Mutating an antibody Fv against a BMC domain protein

The target was a BMC (bacterial microcompartment) domain-containing protein from Bacillota. The site took in a helix, the loop after it and neighbouring strands and turns. Every structure and binding outcome here was computed, and none was measured.

Target sequence: MLNCELIHNPSPGSLQILKRKIHDRELAAYLETHRVEAVGLIQGQLAKILVAADIAEKVANVMVTEIAGSCPQHITMIAVFGSTSAVKVAIEAVQKRG

Starting Fv: VH: EVQLVESGGGLVQPGRSLKLSCLASGSTFGNYVMKWIRQAPGKGLEWVASIDSKGDNTYYADTVKGRFTISRDNARNTLYLQMTSLRSEDTALYYCAAEKISSRLVYNLFWGPGTVVTVSS VL: EIVLTQSPTTMAASPGEKVTLNCLASSSVSVITWYQQKSGASPKLWIYGTSKLASGVPNRFSGSGSGTSYSLAISSMEAEDVATYYCLHMSSSGSWTFGAGTKLELK

The predicted pose of the binder on its target:
């Protein structure tokens, strides 16, 4: 089961928390230089998260990265960045398959 | 890739108003953050305003805040700049520019050829 | 608000000469972008992420810097490098600041 959340126009504080958990250096540099319109958060078991990441990138103009953190029982999280409409399309496609 | 064509420039007296347009083609307009960037004759580049892909958020340089309004009509693939209370220092070539959010070459800005605005008595 | 000061304002270099263009930020920034503009043309992205070359940019160009001090270097000047170069700071808050530019000429 995948937990999906959407943040529209994320606050500076919430972005700061996200940035600390992103290990992709190019994406981190992008977030320092660009305004983020929306963030999709998708959390679940690793196998389902890998499928969700693939679906999101194929159906929408979004950037996807893992959000680092504690992973009890193989639970992980990815973040999906893009326009509000692109992030919504990605989340809907992930939920439809899931 | 997106193609941009600006229009609406011209000669106008100080204190008057002018509305610029930028028509986008060749790609989905709603996937782009749009910007106006200007360049006075013989001078450097100056960012003027930006608008997010949905039009919900706008940003302005201090030099134009309160006088200029950026807007977009995604159904018509058109970006606008409404300029009021024009001053001689607003004289410039105005570029329309587009940035695709999801590209890994995330700094790639597509530029139009620009439209000339001259504010003179 | 970040102010970018580019130096020198104008520079002339002979073919083969090493060129360094400077960009000084009024406070510490994490990334500087460079644009090249030839006379009569729209600006082109030249260097992004401080040090990464945009598509089609010759390897004789490089970018470097951190904190407040950034530079664009050309290891060996060529005639096609004649242009004005602008540094740019893009804020995550949505605002952009360009430097005033350095005009590079052939001596």
């Amino acid at each position: 089961m995948l937990n999906c959340e959407l943040i529209h126009n994320p606050s500076p504080g919430s972005l700061q928390i996200l940035k600390r958990k992103i290990h992709d250096r190019e994406l981190a540099a992008y977030l320092e230089t660009h305004r983020v319109e929306a963030v999709g958060l998708i959390q679940g078991q690793l196998a389902k998260i890998l499928v969700a990441a693939d679906i999101a990138e194929k159906v929408a103009n979004v950037m996807v990265t893992e959000i680092a953190g504690s992973c009890p029982q193989h639970i992980t999280m990815i973040a999906v960045f893009g326009s509000t409409s692109a992030v919504k399309v990605a989340i809907e496609a992930v939920q439809k398959r899931g | 890739e997106v193609q941009l064509v600006e229009s609406g420039g011209g000669l106008v007296q100080p204190g008057r108003s002018l509305k610029l347009s930028c028509l986008a083609s060749g790609s989905t307009f709603g996937n782009y953050v749009m910007k106006w960037i200007r360049q006075a004759p013989g001078k450097g580049l100056e960012w003027v305003a930006s608008i997010d892909s949905k039009g919900d958020n706008t940003y302005y340089a201090d030099t134009v805040k309160g006088r200029f309004t950026i807007s977009r009509d995604n159904a018509r693939n058109t970006l606008y700049l409404q300029m009021t209370s024009l001053r001689s220092e607003d004289t410039a070539l105005y570029y329309c520019a587009a940035e695709k959010i999801s590209s890994r070459l995330v700094y790639n800005l597509f530029w139009g050829p620009g439209t000339v605005v001259t504010v003179s008595s | 608000e970040i102010v970018l000061t580019q130096s020198p304002t104008t520079m002339a270099a002979s073919p083969g000469e090493k060129v360094t263009l400077n960009c000084l930020a009024s406070s510490s920034v994490s990334v500087i972008t460079w644009y090249q503009q030839k006379s009569g043309a729209s600006p082109k992205l030249w260097i992004y992420g401080t040090s990464k070359l945009a598509s089609g940019v010759p390897n004789r160009f490089s970018g470097s810097g951190s904190g407040t001090s950034y530079s664009l270097a050309i290891s060996s000047m060529e005639a096609e490098d004649v242009a004005t170069y602008y540094c740019l700071h893009m804020s995550s808050s949505g605002s952009w600041t360009f430097g005033a530019g350095t005009k590079l000429e052939l001596k």

Numbering is sequential along each chain. Antibody residues carry VH or VL, and unprefixed residues are the target's.

In the starting model, VH Asp52, VH Asn57 and VH Tyr59 gathered around Arg35, while VH Ser53 held Glu37. VH Glu99 and VH Tyr107 met His34, and VL Val31 and VL Met90 rested against Thr33. Each mutant was built from and compared with the reference, meaning the best design so far.

On a quick pass, VH Ser53→Asp, VH Ser102→Asn and VL Val31→Ala seemed to hurt predicted binding badly. Originally, VH Ser53 hydrogen-bonded to Glu37, VH Ser102 grazed Asn61 and Met63, and VL Val31 lay against Thr33. The mutant could not be placed reliably. An aspartate beside Glu37 might have been repelled, but no mutation could be blamed individually.

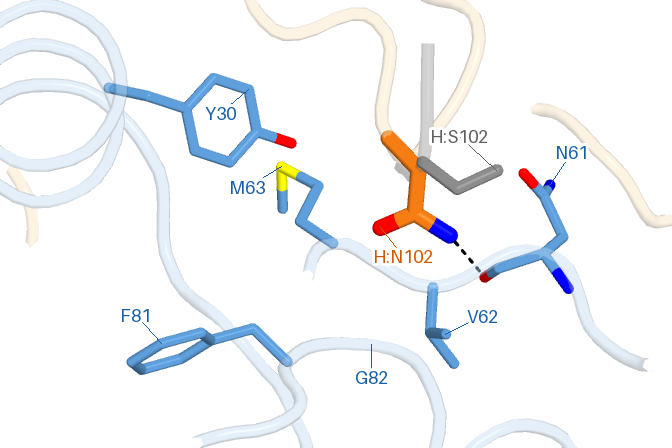
VH Ser102→Asn near Asn61, Met63 and Phe81, with the old side chain gray, the new one orange and target residues blue. Throughout, dashed lines are the polar contacts of just the one model drawn; some don't hold up in repeat predictions, and the text doesn't count them.

The predicted outcome for VH Ser102→Val, VH Arg104→Leu and VL Ser92→Trp was a large loss. Leucine could not reproduce the salt bridge from VH Arg104 to Asp24, and both serines, previously in faint contact, became bulkier and more hydrophobic. Without a dependable model of the complex, the cause stayed open.

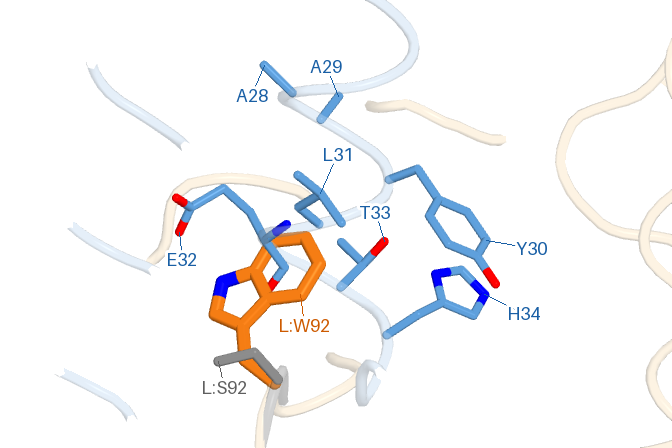
VL Ser92→Trp, overlaid on the reference pose, near Leu31, Glu32 and His34.

The VH Glu99→Asp mutant's modelled grip was about as tight as before. The hydrogen bond to His34 faded to a glancing contact, presumably because aspartate is one carbon shorter. That bond apparently contributed little, and the reference stayed.

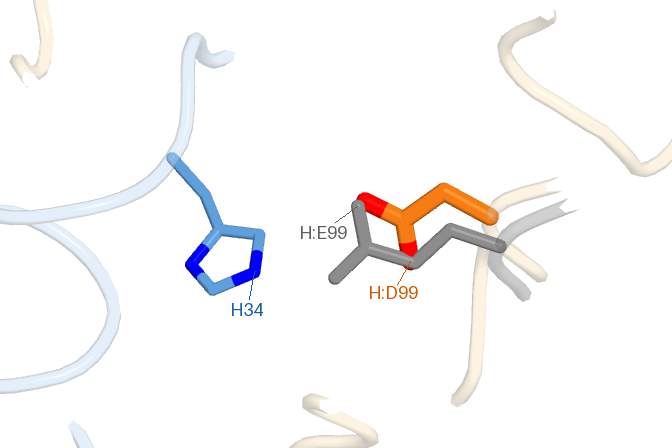
VH Glu99→Asp beside His34.

VH Val33→Thr, VH Tyr59→Asp and VH Val106→Pro seemed to help predicted binding greatly, and all were carried forward. VH Tyr59 had leaned on Arg35 and hydrogen-bonded to it, whereas aspartate formed a salt bridge. VL Ser93 also gained a backbone hydrogen bond to Arg35. VH position 33 still only brushed Glu37, and VH position 106 had no stable contact before or after. Charge pairing was the likeliest explanation, although proline might also have stiffened its loop.

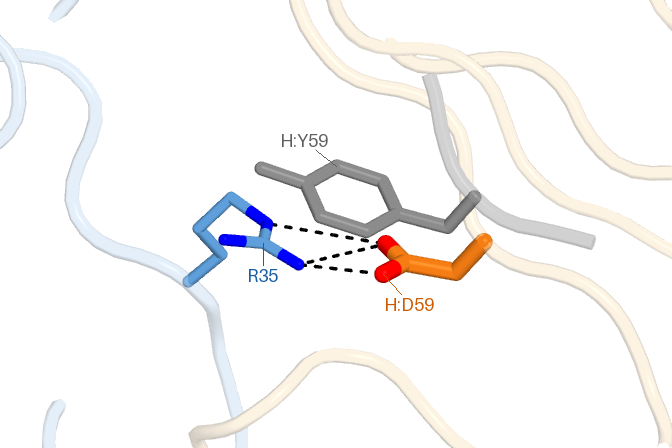
VH Tyr59→Asp beside Arg35.

Against this reference, VH Arg104→Asn, VL Ser91→Tyr and VL Ser92→Trp came out as a large computed loss. VH Arg104 had bonded to Asp24 and the Val64 backbone. VL Ser92 had sat against Glu32, bonded backbone to backbone, with VL Ser91 barely in contact. No trustworthy pose emerged, so lost charge pairing and aromatic crowding remained guesses.

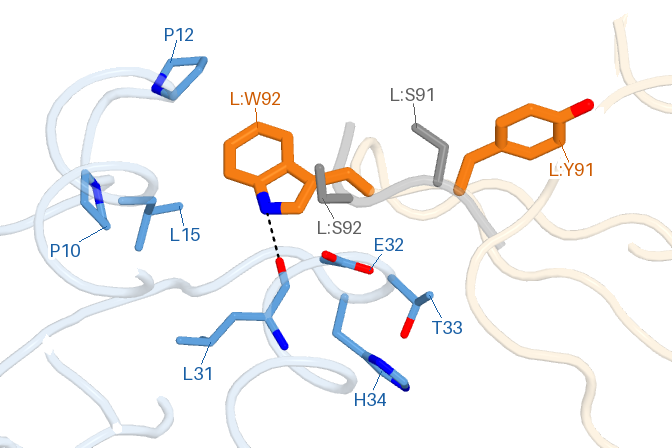
VL Ser92→Trp and VL Ser91→Tyr, with Leu31, Glu32, Thr33 and His34.

With VH Ser53→Asn, VH Ser103→Thr and VL Ser30→Asp, the expected grip was far looser. VH Ser53 had bonded to Glu37, while VH Ser103 skimmed Met63 and VL Ser30 skimmed Glu32. Disturbing Glu37 or putting an acid near Glu32 could have hurt, but the mutant's placement was too uncertain to tell.

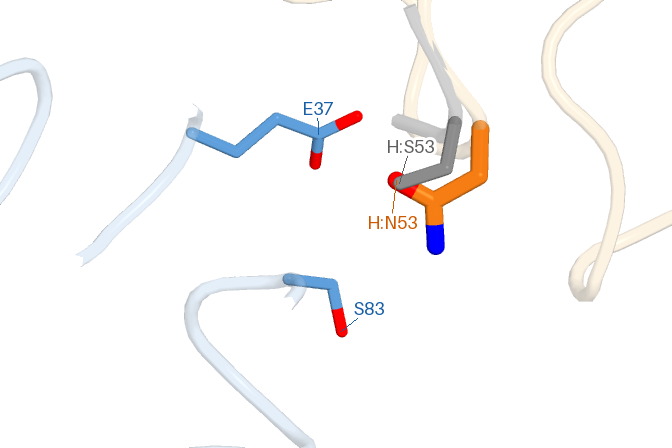
VH Ser53→Asn, overlaid on the reference pose, near Glu37 and Ser83.

VH Ser53→Thr appeared to help predicted binding and joined the reference. Threonine preserved the backbone and side-chain hydrogen bonds to Glu37 and added packing against it. Its extra methyl group probably filled spare room while the hydroxyl kept its job.

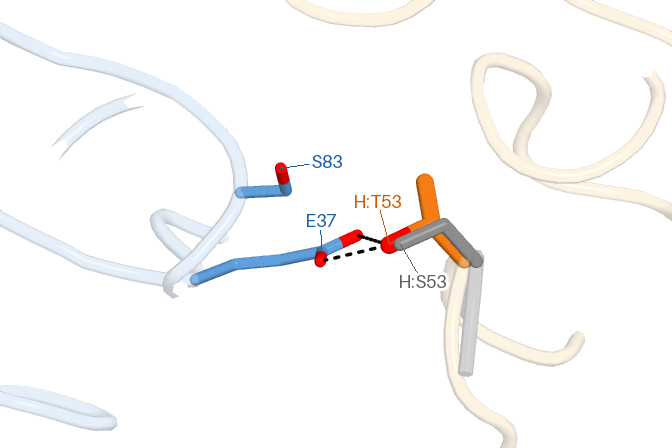
VH Ser53→Thr near Glu37 and Ser83.

The computed result for VH Asp52→Asn, VH Arg104→Leu and VL Ser93→Ile was a heavy loss. VH Asp52 had pressed against the like-charged Glu37, so neutralizing it might have helped. However, the mutant also removed the arginine that paired with Asp24 and enlarged VL Ser93, whose backbone bonded to Arg35. No reliable complex was available to separate these effects.

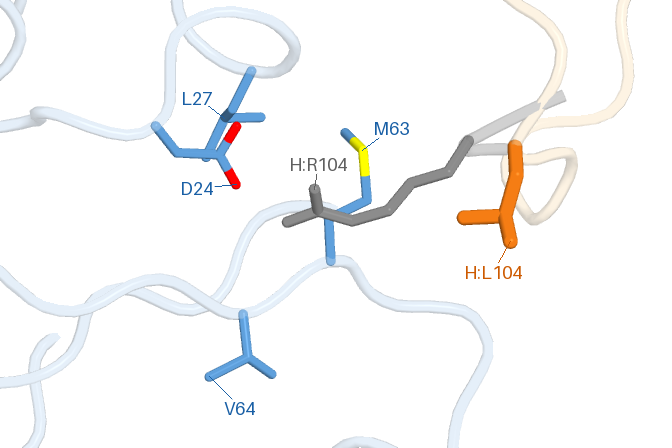
VH Arg104→Leu, overlaid on the reference pose, near Asp24, Leu27 and Val64.

The mutant with VH Asn57→Ala, VH Asp59→Asn and VH Tyr107→Gln had a looser predicted grip. Arg35 lost its salt bridge to VH Asp59 and its packing with VH Asn57. VH Gln107 still lay against His34 but lacked tyrosine's hydrogen bond to Thr33, and the bridge from VL Lys52 to Glu26 disappeared. New packing on Gly82 and Ser83 apparently did not compensate.

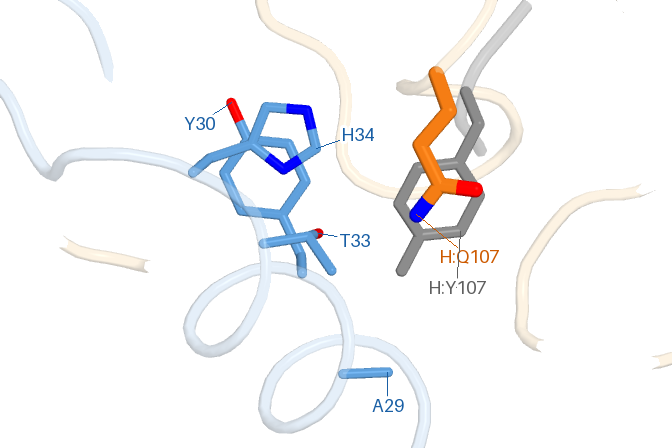
VH Tyr107→Gln near Tyr30, Thr33 and His34.

At a glance, VH Asp52→Glu, VH Lys100→Tyr and VL Ser92→Leu seemed to hurt modelled binding severely. In the reference, VH Asp52 abutted Glu37, VH Lys100 grazed Asn61, and the VL Ser92 backbone bonded to those of Glu32 and Arg35. The mutant found no convincing pose. The longer acid or either bulky replacement could have been responsible.

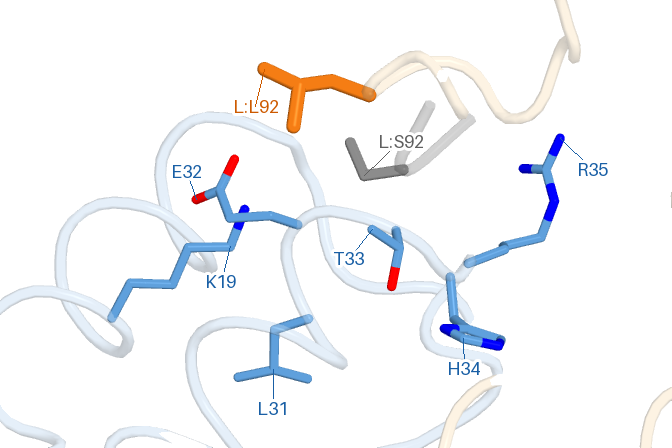
VL Ser92→Leu, overlaid on the reference pose, near Glu32, His34 and Arg35.

The predicted outcome for VL Ser91→Thr was a wash, leaving the reference unchanged. Both side chains only brushed Glu32, Thr33 and His34. VH Ile101 gained packing on Gly82 while VL Ser92 lost packing on Glu32, possibly an even trade.

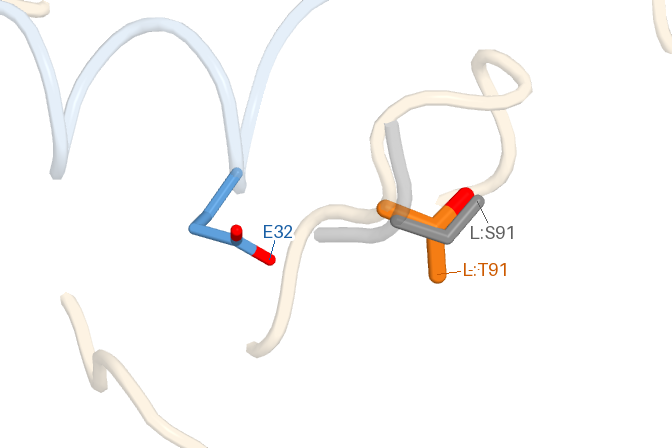
VL Ser91→Thr beside Glu32.

The VL Ser92→Leu mutant's computed grip was far looser than before. Serine had nestled against Glu32, with backbone bonds to Glu32 and Arg35, and leucine alone was enough to leave the complex without a credible pose. Such a close approach of backbones probably required a small side chain, which also fitted the earlier leucine and tryptophan mutants here.

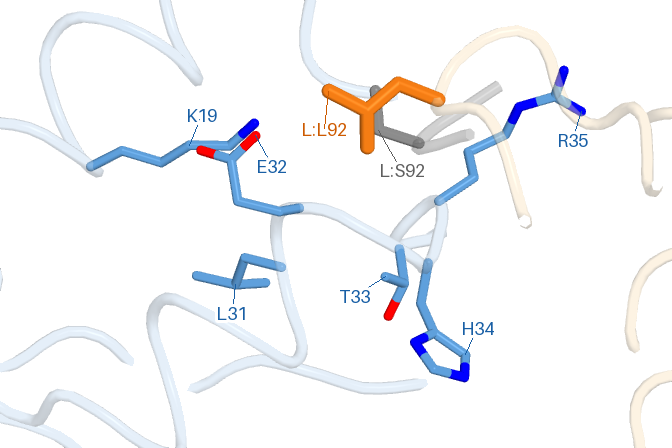
VL Ser92→Leu with Lys19, Leu31, Glu32 and Arg35.

VH Thr53→Ile looked very damaging to predicted binding. Threonine's hydrogen bonds and packing with Glu37 vanished, leaving isoleucine just touching Ser83, and VH Asp52 also lost its packing on Glu37. Both side chains are beta-branched, so the missing hydroxyl, the added bulk or both were the likely cause.

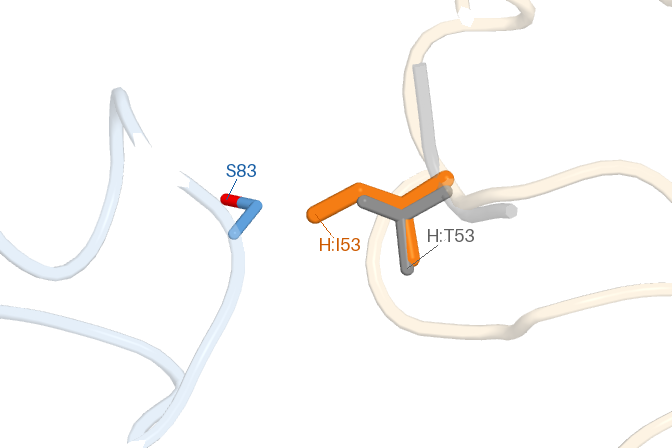
VH Thr53→Ile near Ser83, with the reference binder overlaid on the mutant's pose.

Relative to the reference, VH Asn31→Glu, VH Lys54→Glu and VL Ser91→Thr gave a predicted gain, and all were kept. VH Lys54 had made no lasting contact, whereas glutamate hydrogen-bonded to the backbone and side chain of Ser85. VH Ile101 also settled against Gly82, and VH Ser102 against Asn61. The other mutated positions kept their marginal contacts, and VL Ser91→Thr had been neutral alone. VH Glu54 was therefore the most plausible contributor, though it was never isolated.

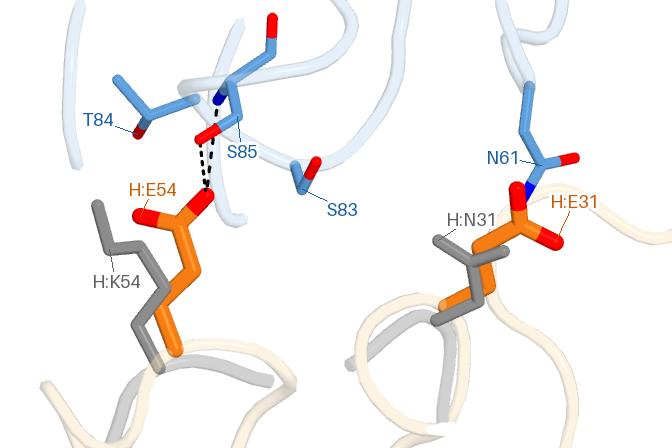
VH Lys54→Glu and VH Asn31→Glu, with Asn61, Ser83, Thr84 and Ser85.

With VH Asp56→Ser, VH Glu99→Gly and VH Tyr107→Asp, the modelled grip was looser. VH position 56 stayed peripheral, near His8. Glycine gave up the hydrogen bond to His34, and although VH Asp107 bonded to and packed against that histidine, it lost tyrosine's packing on Thr33. VH Glu54 also lost a hydrogen bond to Ser85, and VH Ser102 its packing on Val62 and Met63, suggesting a wider disturbance.

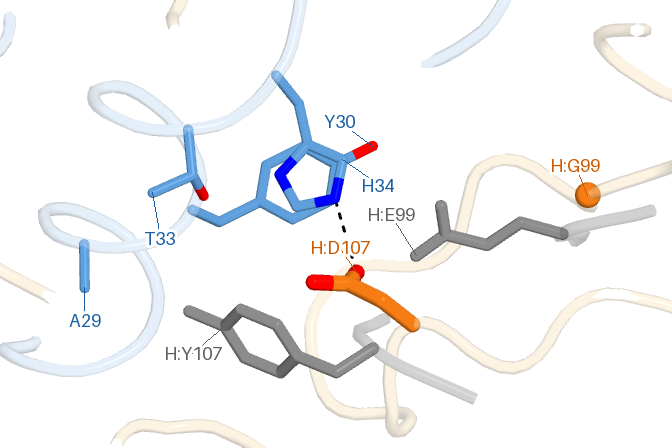
VH Tyr107→Asp and VH Glu99→Gly near Tyr30, Thr33 and His34.

The best design overall combined VH Asn31→Glu, VH Val33→Thr, VH Ser53→Thr, VH Lys54→Glu, VH Tyr59→Asp, VH Val106→Pro and VL Ser91→Thr. Its interface was modelled confidently, and its predicted binding was far better than the starting Fv's.

Final Fv: VH: EVQLVESGGGLVQPGRSLKLSCLASGSTFGEYTMKWIRQAPGKGLEWVASIDTEGDNTDYADTVKGRFTISRDNARNTLYLQMTSLRSEDTALYYCAAEKISSRLPYNLFWGPGTVVTVSS VL: EIVLTQSPTTMAASPGEKVTLNCLASSSVSVITWYQQKSGASPKLWIYGTSKLASGVPNRFSGSGSGTSYSLAISSMEAEDVATYYCLHMTSSGSWTFGAGTKLELK

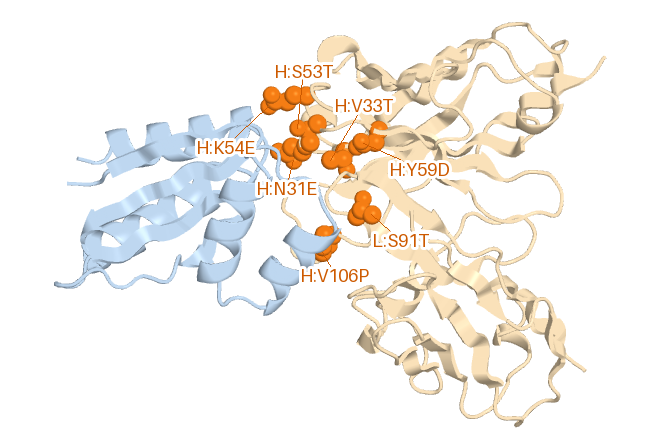
The whole final complex, with the target pale blue, the binder pale orange and side chains that differ from the start as orange spheres.

For this target, the predictions favored a binder centred on the stretch from Glu32 to Glu37. The clearest preferences were for a small hydroxyl-bearing residue at VH position 53 against Glu37, with threonine ahead of serine, and for a small residue at VL position 92, where the backbones met. Combined mutants also supported acids at VH position 59 for Arg35 and VH position 54 for Ser85, and tyrosine at VH position 107 over Thr33 and His34. VH Ile101 and VH Ser102 covered the patch around Asn61 and Gly82, while VL Lys52 paired with Glu26.

The predictions disfavored larger hydrophobic side chains at VH position 53 and VL position 92. Every mutant replacing VH Arg104 also fared badly, but each changed VL Ser92 or VL Ser93 too, so the arginine's own importance remained unsettled.